Side-chain changes in a minibinder against the repressor Rex

The target is the redox-sensing transcriptional repressor Rex from Gemmatimonadota.

Target sequence: MARKISDSTVRRLSRYLRRLRNLDRQEVKVVSSRELAESTGTTAAQVRKDLSHFGSFGKRGHGYAVPELRVRLEEILGLTRRWRVAVLGVGKIGSALLGYGFFAQRGFDVVAAFDSDRTKIGWELSGVRVQPLSELEPTFVDREISIAIIATPVEAAQEVATRAVRAGARAILNFAPIKLHLSPDVAVREMDVTLELEGLCYMVTAAGSAAEDIE

Starting binder sequence: SENEERERRFKEAGELYESGYDKMDEAYLILTKGNVSERDRRKAKRLVKTAARLIAKADAILSQ

This is the structural model for those sequences.
């Protein structure tokens, strides 16, 4: 099912879910497609189209029921369970991810962090103590870690990703500027910030409508 | 304490990265819809500029 949903649709659904979680915490009971669109950078028609793919939602001239839609989007996106996450590499990106605790509100628990640099072993960020890489495999098993974030230097990225997958990681978020080669059963997302910014700059400057004209 | 100052600095950088990534994602969604107007391109350009600035600021904080 997830293979039939475009990347753009998944991104929009994720943004809708973030808004709905905020509204739910504020005890807001109903949201219109217009309101949801405004906070997520899209149109009311796009919101209705996206949500229509997954069934009939609140359409009696009253908008969408916030708690019900939130739960359905969590189900669609696979966020009905809490995901246990490890950060591999406590450099710039890794330390920023550890220091900012927004993951927990989105269903992700960062439960471990690893680095090979002895000066970083023992740092504690948001309740997570930085461990040596030698403890990677037993920690992944003990804490049932299924998501690994790769924030190591490029030279170490493939090796630590392979170790994480062997230790039980089912999903990899890779911030290292290298393409990882892993089992096709593992979900991998590449997060090269520079590459993404360059791609957006190209798309902004392109004449006419579609980058797909090139491919 | 030193640990508290480190955590505060990393939290600020993380918030800047999140905001930058959010703006990049919004720009991406604007630029990949089926009919991208000139107004859309200008909005996406502003989002990309802001994202780059936020990310650079996060990087600077982490380099201290």
């Amino acid at each position: 099912m997830a293979r039939k949903i475009s990347d753009s649709t998944v991104r929009r659904l994720s943004r809708y879910l973030r808004r709905l979680r905020n509204l739910d915490r504020q005890e807001v009971k109903v949201v219109s497609s217009r309101e949801l669109a405004e906070s997520t950078g899209t149109t009311a028609a796009q919101v209705r189209k996206d949500l229509s793919h997954f069934g009939s939602f609140g359409k009696r001239g009253h908008g969408y029921a916030v708690p019900e839609l939130r739960v359905r989007l969590e189900e669609i996106l696979g966020l009905t369970r809490r995901w246990r996450v490890a950060v591999l590499g406590v450099g710039k990106i890794g330390s920023a991810l550890l220091g900012y605790g927004f993951f927990a509100q989105r269903g992700f628990d960062v439960v471990a962090a690893f680095d090979s640099d002895r000066t970083k072993i023992g740092w504690e960020l948001s309740g997570v103590r930085v461990q040596p890489l030698s403890e990677l495999e037993p920690t992944f098993v003990d804490r049932e870690i299924s998501i690994a974030i790769i924030a190591t230097p490029v030279e170490a990225a493939q090796e630590v990703a392979t170790r994480a997958v062997r230790a039980g990681a089912r999903a990899i978020l890779n911030f290292a500027p290298i393409k990882l080669h892993l089992s096709p059963d593992v979900a991998v997302r590449e997060m090269d910030v520079t590459l993404e910014l360059e791609g957006l700059c190209y798309m902004v400057t392109a004449a006419g409508s579609a980058a797909e004209d090139i491919e | 304490s030193e640990n508290e100052e480190r955590e505060r600095r990393f939290k600020e950088a993380g918030e800047l990265y999140e905001s930058g990534y959010d703006k990049m994602d919004e720009a991406y969604l604007i630029l990949t819809k089926g009919n991208v107007s000139e107004r859309d391109r200008r909005k996406a350009k502003r989002l990309v500029k802001t994202a780059a600035r936020l990310i650079a600021k996060a990087d600077a904080i982490l380099s201290q």

All structures and outcomes here are computed, so statements about binding describe the predicted quality of an interface, untested by experiment.

Step 1. We begin with D25Q in the binder's first helix, which is predicted to diminish binding. The aspartate forms salt bridges with target R11 and R15, while the glutamine variant cannot be placed reliably. Losing a negative charge beside those arginines is the likely cost. The starting design remains the incumbent, our best so far.

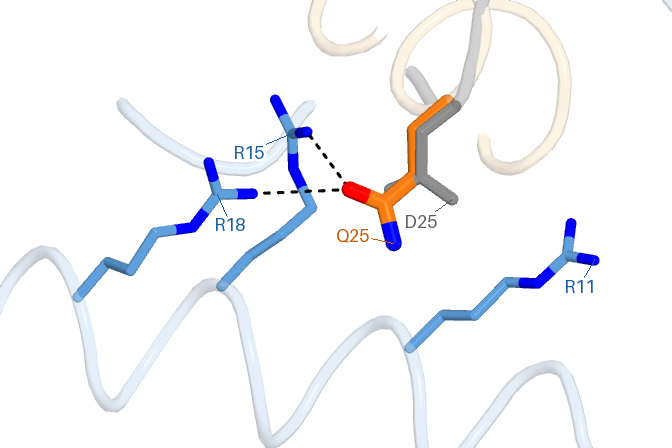
D25Q beside target R11, R15 and R18, with the old side chain gray, the new one orange and target residues blue. Dashes in these pictures mark polar contacts in a single prediction; the description keeps to bonds found in a majority of the models.

Step 2. E26F and K45A together score above the incumbent. Binder position 26 gives up a salt bridge to target R15, and its new ring lies against target R15, S39, T40 and G41. In the second helix, alanine touches target V204 as lysine did. Binder K33 also gains a hydrogen bond to the backbone of target G41. The ring's broader packing may explain the gain, but neither change is tested alone. Both carry forward.

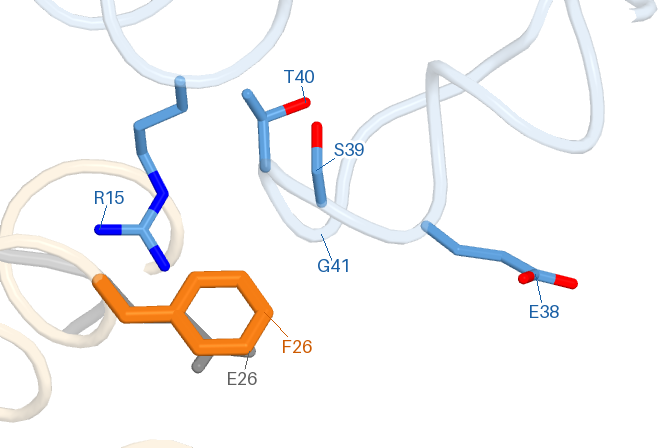
E26F with target R15, S39, T40 and G41.

Step 3. With M24L, predicted affinity decreases. This first-helix methionine reaches target E196, L197 and L200, whereas leucine misses E196. A shorter, branched chain probably covers the patch less well, and methionine stays.

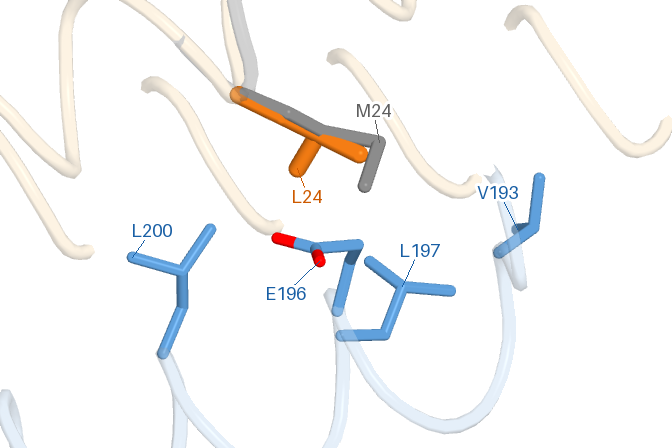
M24L near target V193, E196, L197 and L200.

Step 4. The pair F10K and I55W scores far below the incumbent. Binder F10 rests against target S95, W123 and L125, and binder I55, in the second helix, against target V193. The variant has no dependable bound model. Charge on a largely nonpolar patch, crowding by tryptophan, or both could be responsible. Neither change is kept.

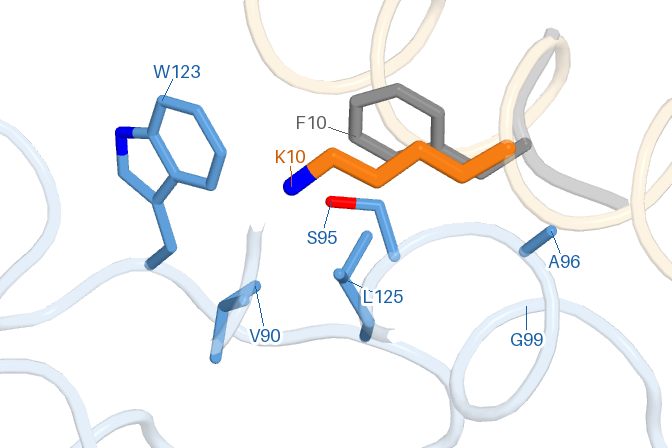
F10K laid onto the earlier design's pose, near target S95, A96, W123 and L125.

Step 5. N3R, near the start of the first helix, leaves predicted binding essentially unchanged. Asparagine only grazes target E124, and arginine finds no lasting partner. Binder E7 loses its hydrogen bond to the backbone of target S126, apparently at little cost. The incumbent stands.

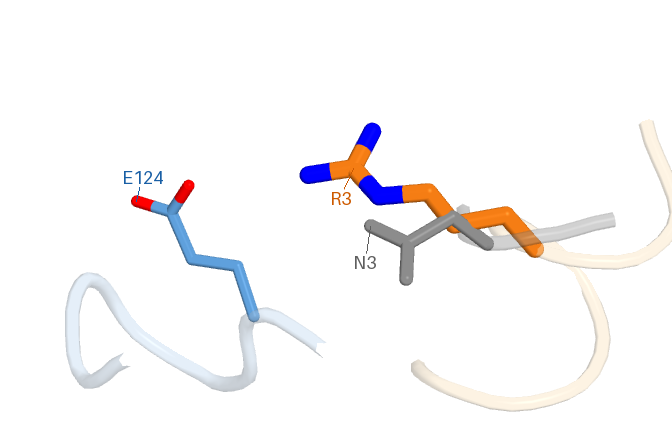
N3R beside target E124.

Step 6. For L31R, the predicted effect is strongly negative. The leucine, late in the first helix, sits against target M203 and V204. With arginine there, the binder's placement becomes uncertain, presumably because this hydrophobic surface cannot compensate a charged group for the water it sheds. We keep leucine.

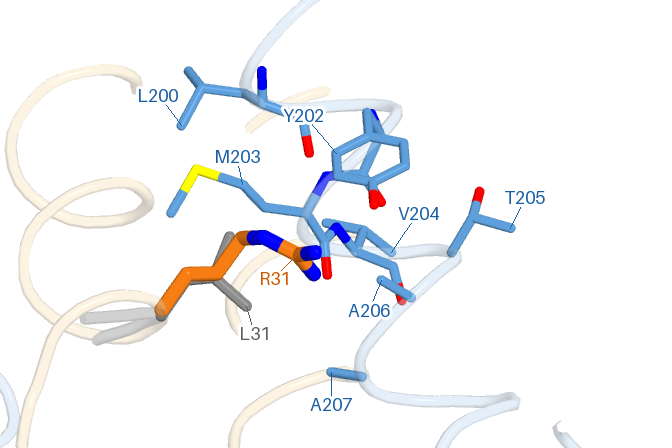
L31R overlaid on the earlier design's pose, with target L200, M203, V204 and A207.

Step 7. D25P is expected to hurt severely. The carboxylate that pairs with target R11 and R15 disappears, and no trustworthy bound arrangement emerges. Proline also lacks the backbone amide hydrogen that a helix relies on, which may be why it costs more than glutamine did. Aspartate stays.

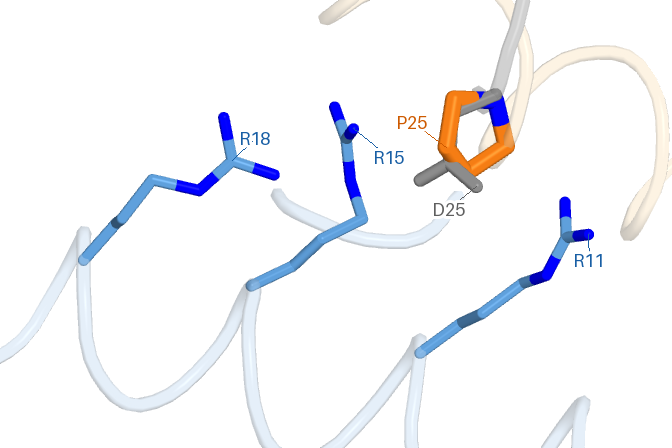
D25P laid onto the earlier design's pose, beside target R11, R15 and R18.

Step 8. A27L, also in the first helix, scores below the incumbent. Alanine just brushes target L200, and leucine packs against it more fully, but binder A45 loses contact with target V204. The extra bulk may push the neighbouring surfaces apart, and the change is dropped.

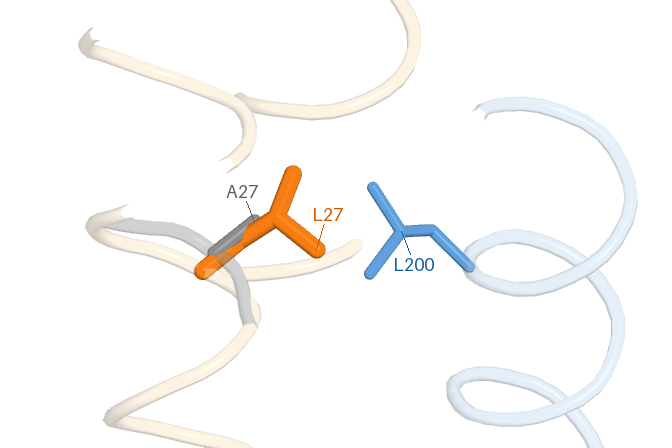
A27L next to target L200.

Step 9. L62A, at the end of the second helix, is predicted to boost binding. Alanine still touches target K92, which now forms a salt bridge with binder D59 and loses its hydrogen bond to binder S63. Binder F10 meanwhile trades contact with target W123 for target A96. The smaller side chain plausibly leaves room for the charges to pair. This becomes the incumbent.

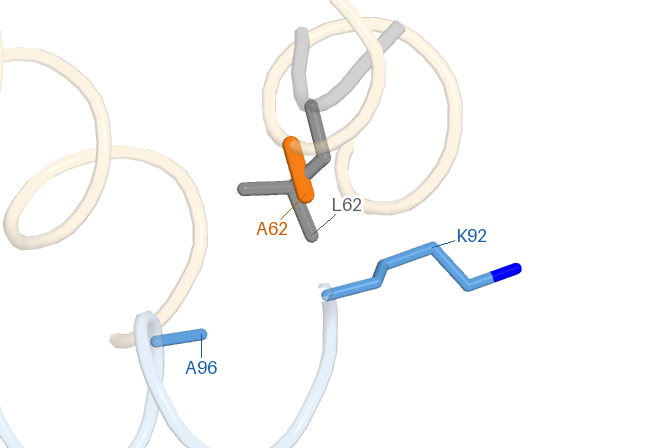
L62A with target K92 and A96.

Step 10. When Y17K and L31W come together, predicted affinity decreases sharply. In the incumbent, binder Y17 covers target I93 and A96, and binder L31 meets target M203 and V204. The variant cannot be positioned with confidence. Lysine may suit the first nonpolar patch poorly, and tryptophan may be too large for the second, but we cannot separate their effects. Both are discarded.

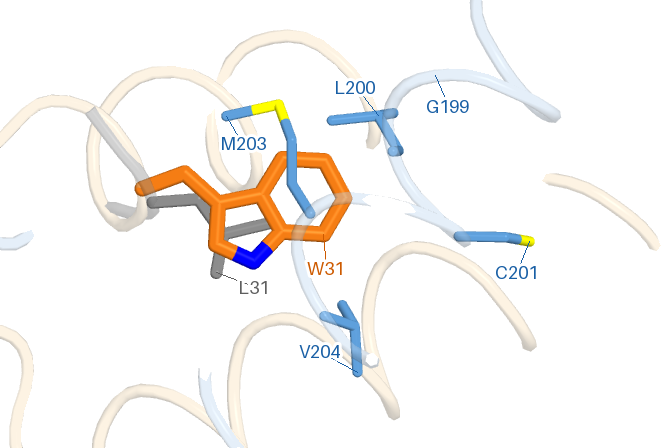
L31W overlaid on the earlier design's pose, near target L200, M203 and V204.

Step 11. N3Q scores about level with the incumbent. Either amide can hydrogen-bond to the backbone of target E124, so the added length seems to matter little. Binder E7 lets go of target L125 and S126 without an evident penalty. Asparagine is retained.

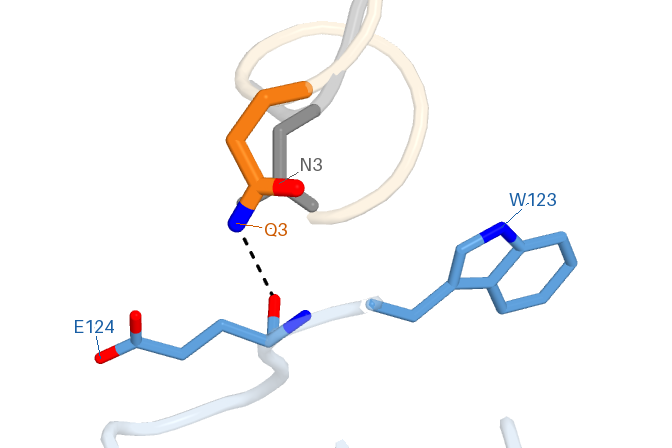
N3Q beside target W123 and E124.

Step 12. The predicted effect of Y21F is positive. Both rings, midway along the first helix, nestle against target F175 and V193, and binder L29 picks up a contact with target R15. The ring's contacts do not explain the gain, though such nonpolar surroundings may favor losing the hydroxyl. Phenylalanine carries forward.

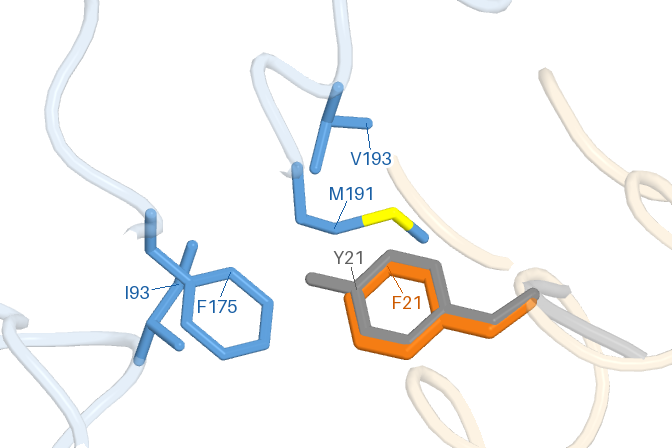
Y21F among target I93, F175, M191 and V193.

Step 13. K11Q makes no appreciable difference to predicted affinity. The first-helix lysine leans on target Y100, while glutamine only skims target G99 and Y100, and binder M24 loses touch with target V193. The positive charge appears dispensable, but the incumbent holds.

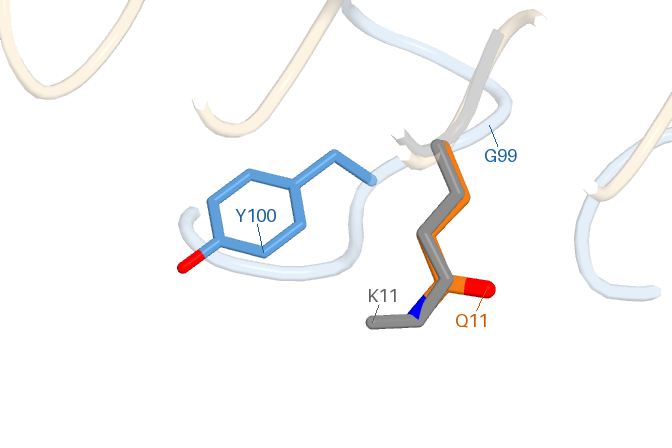
K11Q near target G99 and Y100.

Step 14. For I30Q, late in the first helix, the predicted effect is neutral. Isoleucine hardly reaches target T40 and G41, whereas glutamine hydrogen-bonds to the T40 backbone and rests on G41. Binder F21 gains contact with target I93, and binder T32 a hydrogen bond to target S8, but binder M24 and L29 part from target V193 and R15, respectively. Gains and losses may cancel, and isoleucine stays.

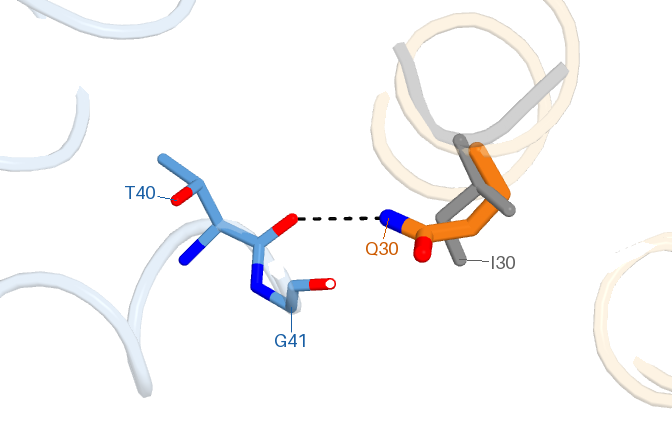
I30Q with target T40 and G41.

Step 15. E7Q and E18M, both in the first helix, are together expected to help. Glutamine gives up packing against target L125, keeps the hydrogen bond to the backbone of target S126, and adds bonds to that serine's side chain and the backbone of target G99. Binder E18 had a hydrogen bond to target Y100, packing with target Y100 and F102, and a salt bridge to target R106. Methionine simply lies against target Y100 and F103. Binder F10 regains target W123 and binder K11 meets target F102, while the same M24 and L29 contacts lapse as in step 14. The benefit could come from the new hydrogen bonds, from methionine suiting the aromatic patch, or from both. The pair is kept.

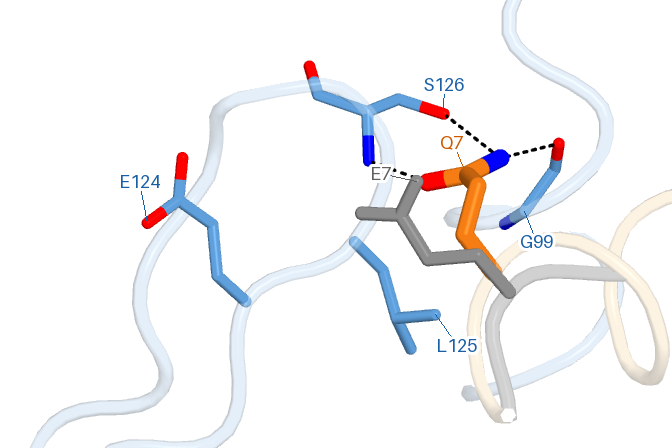
E7Q among target G99, E124, L125 and S126.

That last incumbent is the best design overall. It carries E7Q, E18M, Y21F, E26F, K45A and L62A, scores far above the start, and has a confidently predicted interface.

Final binder sequence: SENEERQRRFKEAGELYMSGFDKMDFAYLILTKGNVSERDRRKAARLVKTAARLIAKADAIASQ

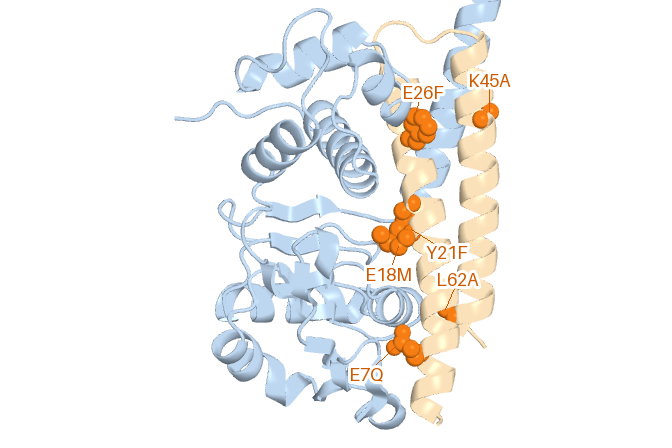
The whole final complex, with the target pale blue, the binder pale orange and side chains that differ from the start as orange spheres.

So what does Rex want from a binder? The predictions favor a long first helix that matches charge with charge and nonpolar surface with nonpolar surface. Binder D22 and D25 face the target's R11, R15 and R18 cluster, and both replacements of D25 are expected to hurt. On the target's hydrophobic stretch from M191 to V204, the preferred binder residues are phenylalanine at 21, methionine at 24 and leucine at 31. Alanine is favored over leucine at binder positions 27 and 62, the latter beside the salt bridge from binder D59 to target K92.

Support for other binder positions comes only from paired changes: aromatic rings at 10, 17 and 26, glutamine at 7, methionine at 18, alanine at 45 and isoleucine at 55. Positions 3, 11 and 30 tolerate the changes tried. The predictions argue against removing the acid at 25, especially for proline, against putting a positive charge on the hydrophobic contact at 31, and against adding bulk at 27, where a closer contact comes with a lower predicted affinity.